Client: A tryptophan sits on one strand of my target, Acropora histone-lysine N-methyltransferase SUV39H1-A-like. How does my 64-residue minibinder meet it?

Target, possibly a single domain: ENKYLVKWKGYSSFENTWEPEEHLSPLLLRYFASPKPELAIIQENVDRLRHNILECLRHKSPEQRITMEFRQDVFKYLFHSKGRKLPEKNWTLYEEGDFSKCQIPNQWNCVFDKHGDGYRMRFPVKMRTLLGLSPKSHVKLGDKVVEKPRVYIEKVSIKFILKYHPHVRYKFHSQC

Starting binder: SPLPPPPLPPEIAELREELKNSKGDSGPPLAQVIYEVKDTAEGRKIMRELQRQQYQYRALVAQQ

This is the structural model for those sequences.
């Protein structure tokens, strides 16, 4: 039997409950399937994705896998009905065109050095969402040091291959 | 064996009952579904760990 984690408006995430489907209204289930987050929240998550990819490209490893905080409702909104599911570990393959709703500037998936040589993310890429716990930490209660309770962190993982993109510097031309 | 779920605050228990009795799409949402966990070994592990964190949260709040 599948369970749904429910966040109660105005209450801490520690007050979340696990509910079977029959306890949930059609409104909640429809929104969960097709969320529409605020634009500012979408932009924040897209900026985080772009930043992490660009940082990863600067390390120039031939194969990259990164994981970052990313809201599941934003992911569903951006990638609804896109990509091709793989049989392994909930990974889905995405082509460059599948990022169309992200509204990211040109060359969002490339970096160039001072000589104009570049590296880019090769498509298709694999992505999946996951749910993790916040890092362990401690808080002081008087004389005691106790483990701080951990919260959910929604994340996305992306796998891609680095592709070298050589430059012809003395001619004006488009970049990667 | 897994720890029992921590007791719900009365306010949340009332909201749960209100949600269970709702039949329509009326009024502002009182809650949001944020995750679906399948009935698998991985899913049950996630549920157990989060219940443990809720228990620790309740114990910490009780000390203050």
């Amino acid at each position: 039997e599948n369970k749904y984690l429910v966040k109660w408006k105005g209450y801490s995430s520690f007050e979340n409950t696990w509910e079977p489907e029959e306890h949930l209204s059609p409104l909640l289930l429809r929104y969960f399937a097709s969320p529409k987050p605020e634009l500012a929240i979408i932009q924040e998550n897209v900026d985080r994705l772009r930043h992490n990819i660009l940082e990863c490209l600067r390390h120039k490893s031939p194969e990259q896998r990164i994981t970052m905080e990313f809201r599941q409702d934003v992911f569903k909104y951006l990638f609804h009905s896109k990509g091709r599911k793989l049989p392994e570990k909930n990974w889905t393959l995405y082509e460059e065109g599948d990022f169309s709703k992200c509204q990211i500037p040109n060359q969002w998936n490339c970096v160039f050095d001072k000589h104009g040589d570049g590296y880019r993310m090769r498509f298709p890429v694999k992505m999946r969402t996951l749910l993790g716990l916040s890092p362990k930490s401690h808080v002081k209660l008087g004389d005691k040091v106790v483990e701080k309770p951990r919260v959910y962190i929604e994340k996305v993982s992306i796998k891609f291959i680095l592709k070298y993109h050589p430059h012809v510097r003395y001619k004006f031309h488009s970049q990667c | 064996s897994p720890l029992p779920p921590p007791p719900l605050p009365p306010e949340i228990a009332e909201l749960r009952e209100e949600l269970k009795n709702s039949k329509g799409d009326s009024g502002p949402p009182l809650a949001q579904v944020i995750y679906e966990v399948k009935d698998t070994a991985e899913g049950r592990k996630i549920m157990r760990e989060l219940q443990r964190q809720q228990y620790q949260y309740r114990a910490l709040v009780a000390q203050q």

Consultant: That is target W8, which lies against the binder's first helix. The binder's strand pairs with the target's backbone, and its third helix reaches target F14, W18 and P149. All structures and outcomes here are computed, not measured.

Client: Each round mutates the running best, initially the starting binder. What about K20T+Y35F? K20, in helix 1, touches target H23; Y35, on the strand, meets target L5, Q72 and L131.

Consultant: The pair ranks worse. T20 still touches H23, while F35 keeps its backbone bond but trades Q72 for packing against L5. Neither mutation can be singled out.

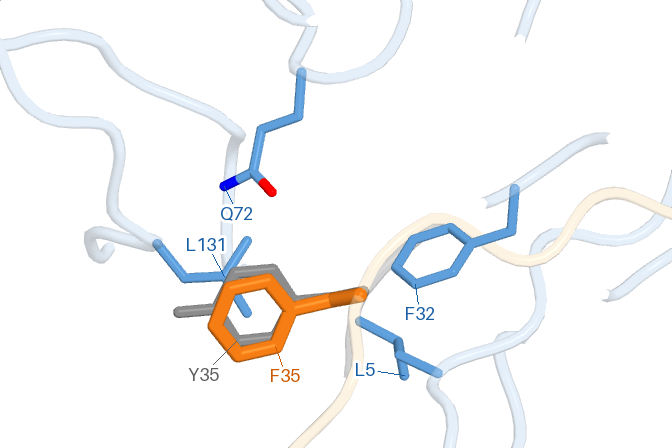
Y35F beside target L5, Q72 and L131, with the old side chain gray, the new orange and target residues blue. In every panel, a dashed line is a polar contact in that particular model; the discussion ignores those that don't recur across predictions.

Client: R16E+D39L? R16, in helix 1, lies against target W8 and T17 and salt-bridges E19. Loop residue D39 hydrogen-bonds to target E1 and N2.

Consultant: This scores far below the start, with no reliable placement of the binder. Glutamate may repel E19, though D39L could also contribute.

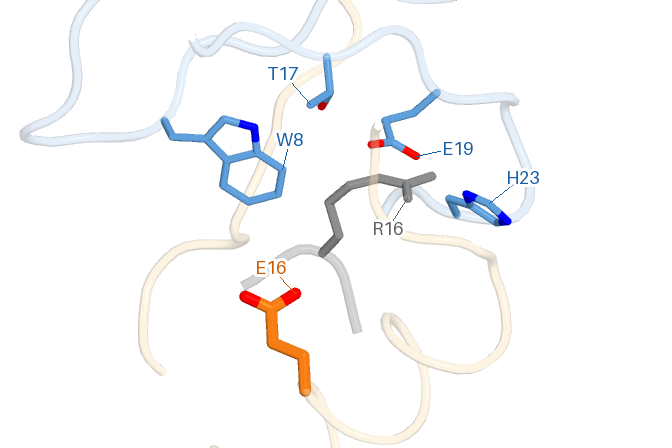
R16E laid onto the earlier pose, near target W8, T17 and E19.

Client: L19, also in helix 1, touches target W8 and L28. What does L19Y do?

Consultant: It is expected to reduce affinity sharply. Tyrosine keeps both contacts and hydrogen-bonds to target S25, but binder R16 loses target T17. The larger ring may displace the helix.

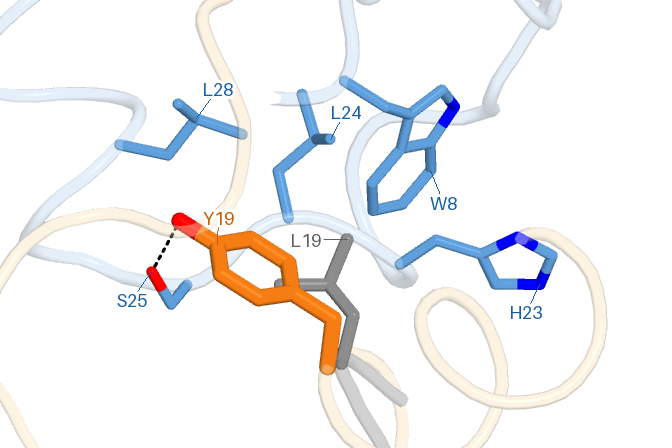
L19Y among target W8, S25 and L28.

Client: Y35L+M47K? Y35 meets target L5, Q72 and L131; M47, in helix 3, touches target K3 and W18.

Consultant: That ranks better and becomes the running best. L35 nestles against L5 and L131, while K47 keeps W18 and hydrogen-bonds to the backbone of target N2. Either the hydrophobic fit or the new bond could be responsible.

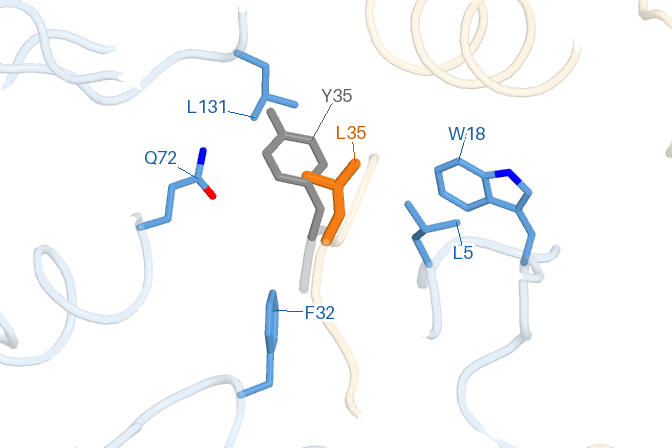
Y35L with target L5, Q72 and L131.

Client: E49D+Q53I, in helix 3? E49 touches target L133, and Q53 bonds to the backbone of target R150.

Consultant: The ranking is about level, so neither is kept. D49 hydrogen-bonds to target Y152, and I53 rests against target F14 and R150. Gains may offset losses.

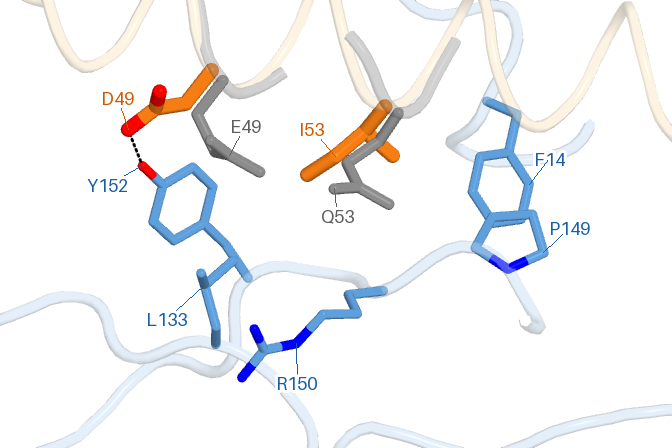
Q53I and E49D near target F14, L133, R150 and Y152.

Client: R16H+R58I? These arginines, in helices 1 and 3, pair with target E19 and E15 respectively.

Consultant: The variant ranks far worse, and its bound arrangement is uncertain. Removing both salt bridges is a plausible cause.

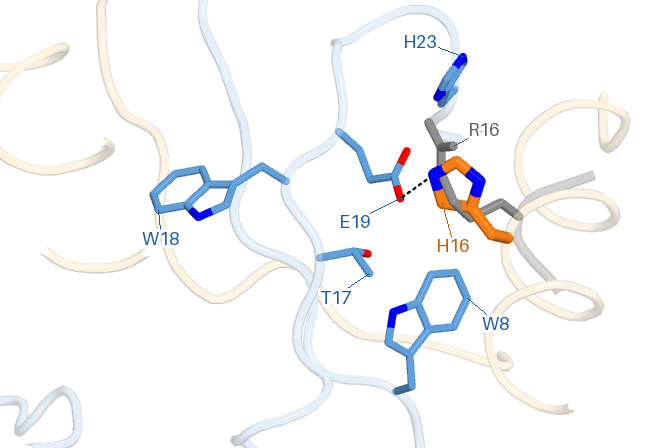
R16H beside target W8, T17 and E19.

Client: And R58S alone, changing the partner of target E15?

Consultant: It is predicted to bind more weakly. Serine makes no lasting contact, suggesting that arginine's reach and charge matter.

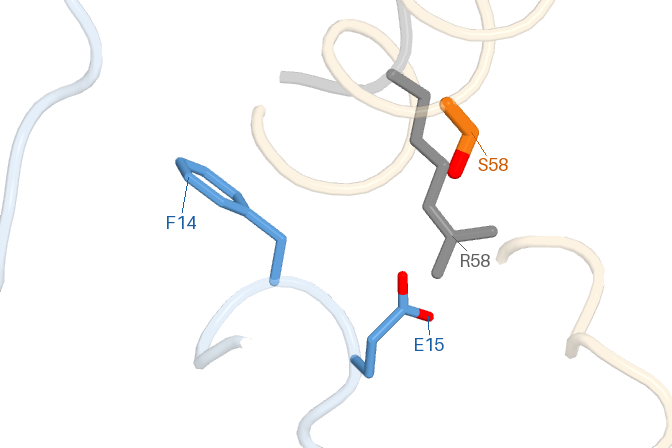
R58S with target F14 and E15.

Client: Y57F? That helix 3 ring lies against target F14 and P149.

Consultant: It scores below the running best. Both contacts survive, but binder Q53 loses its packing against target R150. The hydroxyl may help indirectly; the contacts don't show how.

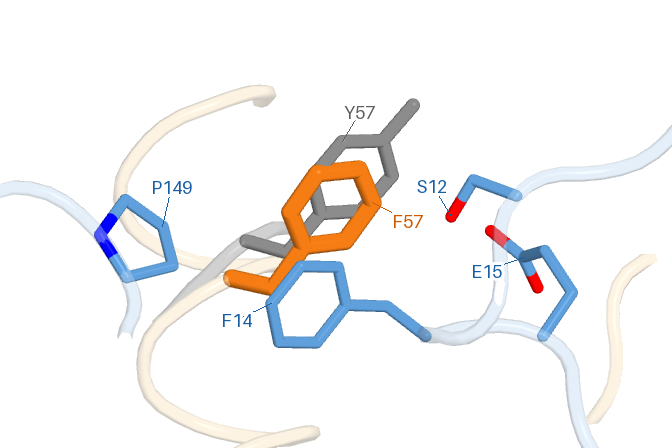
Y57F beside target F14 and P149.

Client: What about R16Y, at the position facing target W8, T17 and E19?

Consultant: Affinity is expected to fall. Tyrosine keeps W8 and hydrogen-bonds to target E19 and H23, but neutral bonds apparently cannot replace the salt bridge.

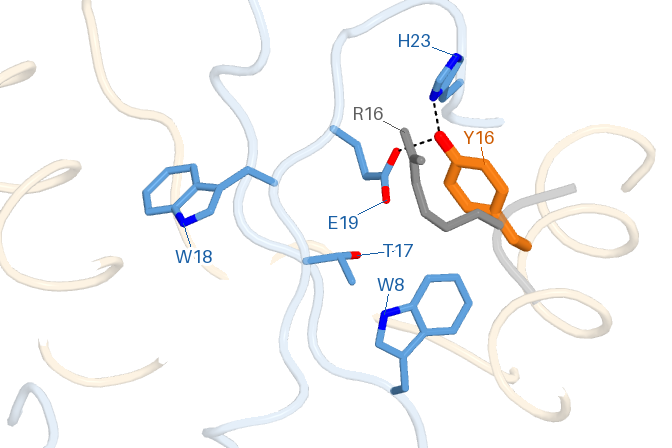
R16Y among target W8, E19 and H23.

Client: E36D+E49Q? Strand residue E36 touches target Y4 and F32, and E49 touches target L133.

Consultant: Together they rank worse. D36 adds a salt bridge to target K3 and Q49 switches to bonding with target Y152, so the contacts leave the decline unexplained.

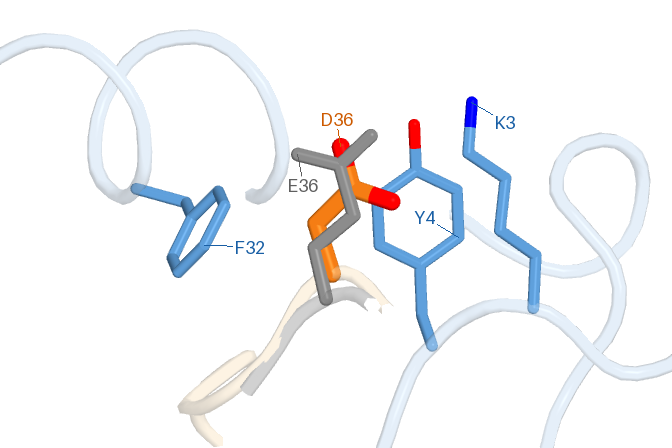
E36D with target K3, Y4 and F32.

Client: V33E+Q54E? V33, on the strand, sits against target Y4, L24 and F32. Q54, in helix 3, bonds to the target backbone at F14 and N16.

Consultant: Predicted binding is much weaker, and no dependable pose emerges. A charge in that hydrophobic patch is probably costly, although Q54E may share the blame.

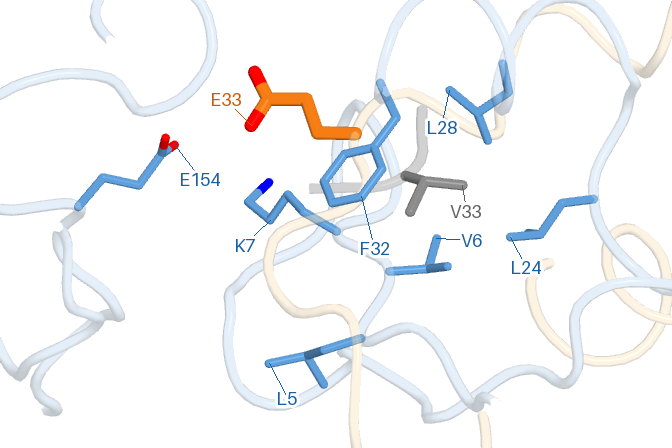
V33E near target V6, L24, L28 and F32.

Client: V37I? This strand valine pairs with the backbone of target K3 and touches target W18.

Consultant: It ranks about the same, and valine stays. Both interactions persist, so the extra methyl group seems merely tolerated.

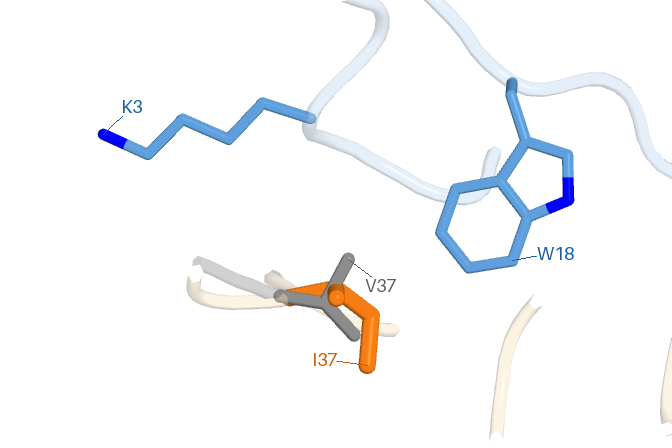
V37I beside target K3 and W18.

Client: Q56, in helix 3, only grazes target E147 and P149. How does Q56R fare?

Consultant: It is expected to enhance affinity and joins the running best. Arginine packs against both and salt-bridges E147, while binder E49 gains target Y152. A long, positive side chain likely suits this acidic neighbor.

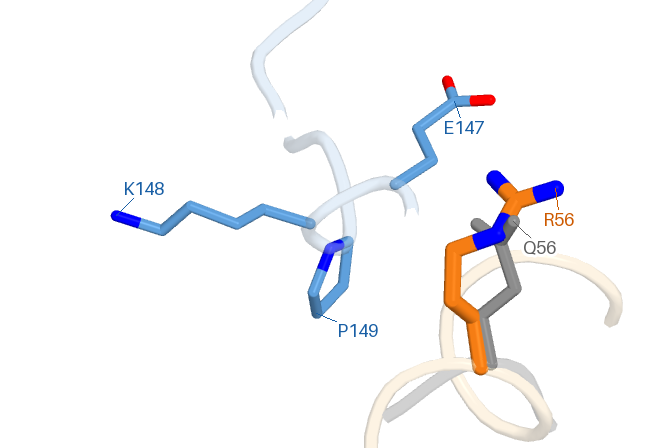
Q56R with target E147 and P149.

Client: P28M+P29E? Both prolines, in helix 2, just brush target K9.

Consultant: This variant is predicted to bind more tightly, and both mutations carry forward. Binder M28 bonds to K9 through its backbone and covers target L27, L28 and Y31, while E29 remains peripheral. Hydrophobic burial may explain the gain, but neither mutation appears alone.

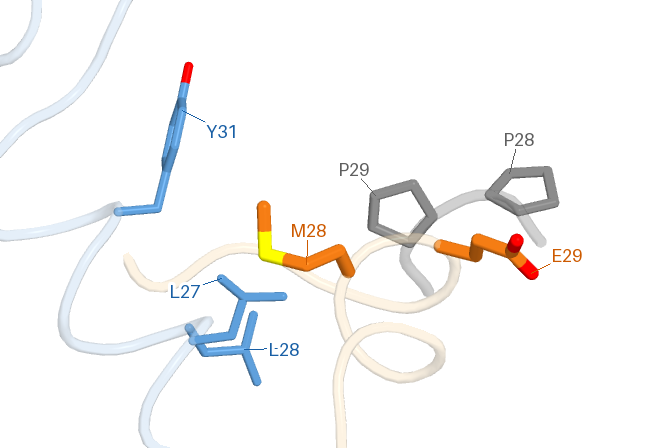
P28M and P29E near target L27, L28 and Y31, with the old binder laid onto the new pose.

Client: R16N+A31Y? R16 bridges to target E19, and both it and strand residue A31 touch target W8.

Consultant: The result ranks far worse. N16 hardly reaches W8 or E19. The new tyrosine contacts target V6, W8, L24 and L28 and bonds to the S25 backbone, but binder L19 and V33 lose some packing. The missing bridge, crowding or both could be responsible.

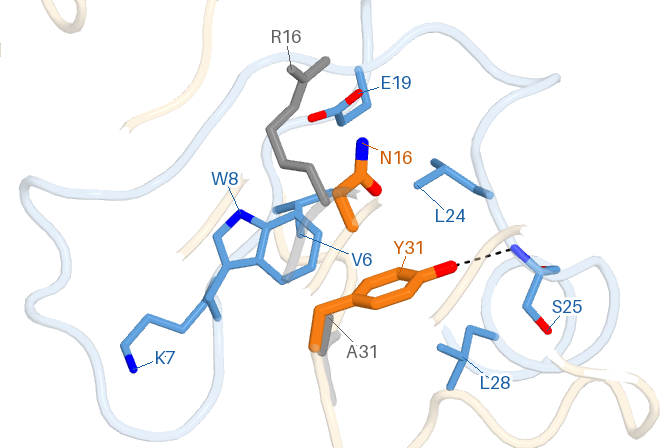
A31Y and R16N among target W8, E19, L24, S25 and L28.

Client: L50F? The leucine, in helix 3, rests on target W18 and Y152.

Consultant: Predicted affinity is essentially unchanged, so leucine remains. Phenylalanine keeps W18 and exchanges Y152 for target L5 and N16, apparently an even trade.

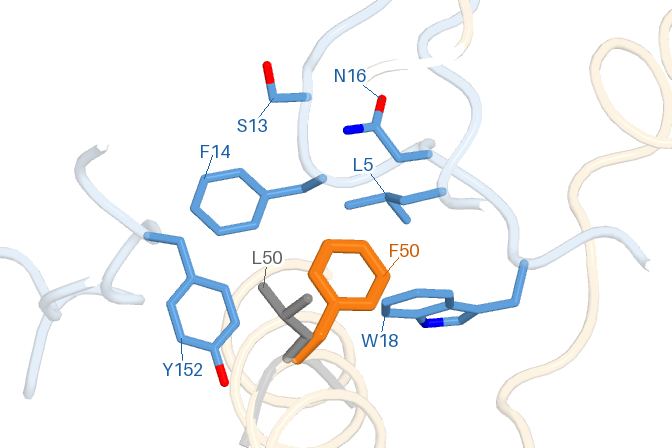
L50F with target L5, N16, W18 and Y152.

Client: I34V+E36R, on the strand? I34 touches target L5 and K7; E36 touches target Y4 and F32.

Consultant: They score level with the running best and aren't adopted. V34 loses K7 but keeps its backbone bond to L5, and R36 adds target N2. Backbone pairing may matter more here than side-chain identity.

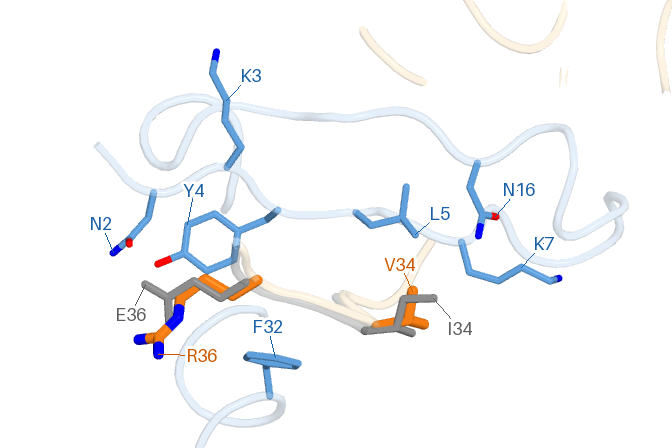
I34V and E36R beside target N2, Y4, L5, K7 and F32.

Client: D25V+E49Q? D25, in helix 2, skims target L27, while E49 now contacts target L133 and Y152.

Consultant: This pair scores below the running best. V25 stays marginal, Q49 retains only a faint touch on L133, and binder I46, R56 and Q63 lose packing. Helix 3 may sit less snugly, through either mutation.

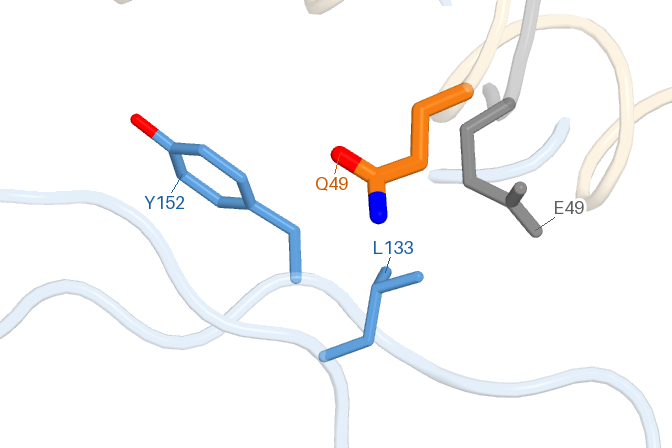
E49Q near target L133 and Y152.

Client: Which design is best overall?

Consultant: The one carrying P28M+P29E+Y35L+M47K+Q56R. It ranks far better than the start, and its interface is confidently predicted.

Final binder: SPLPPPPLPPEIAELREELKNSKGDSGMELAQVILEVKDTAEGRKIKRELQRQQYRYRALVAQQ

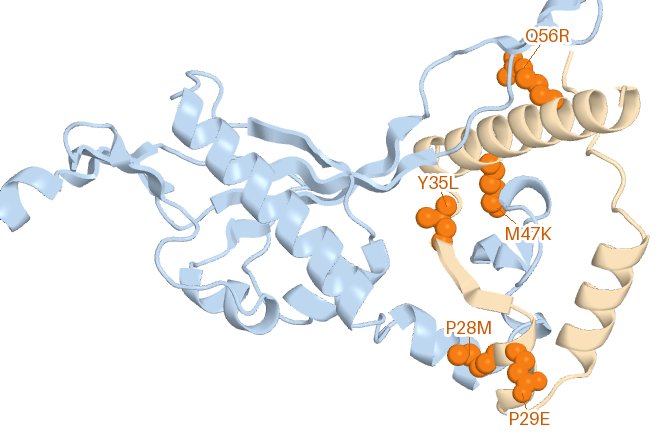
The final complex, with the target pale blue, the binder pale orange and the mutated side chains as orange spheres.

Client: So what does this target want from a binder?

Consultant: The predictions favor a paired strand flanked by hydrophobic packing and salt bridges. Binder residues 30 to 37 supply the backbone pairing, with V33 against target Y4, L24 and F32, and L35 against target L5 and L131. Binder I12, L15, L19 and a small A31 surround target W8, while methionine at 28 covers target L27, L28 and Y31.

They also favor arginines at binder 16, 56 and 58, facing target E19, E147 and E15 respectively. In helix 3, leucine or phenylalanine at 50 suits target W18, and tyrosine is preferred to phenylalanine at 57.

They argue against removing those arginines, placing tyrosine at 19 and, less certainly, putting bulk at 31 or charge at 33. Extra contacts alone are a poor guide, since several variants gain them and still rank worse.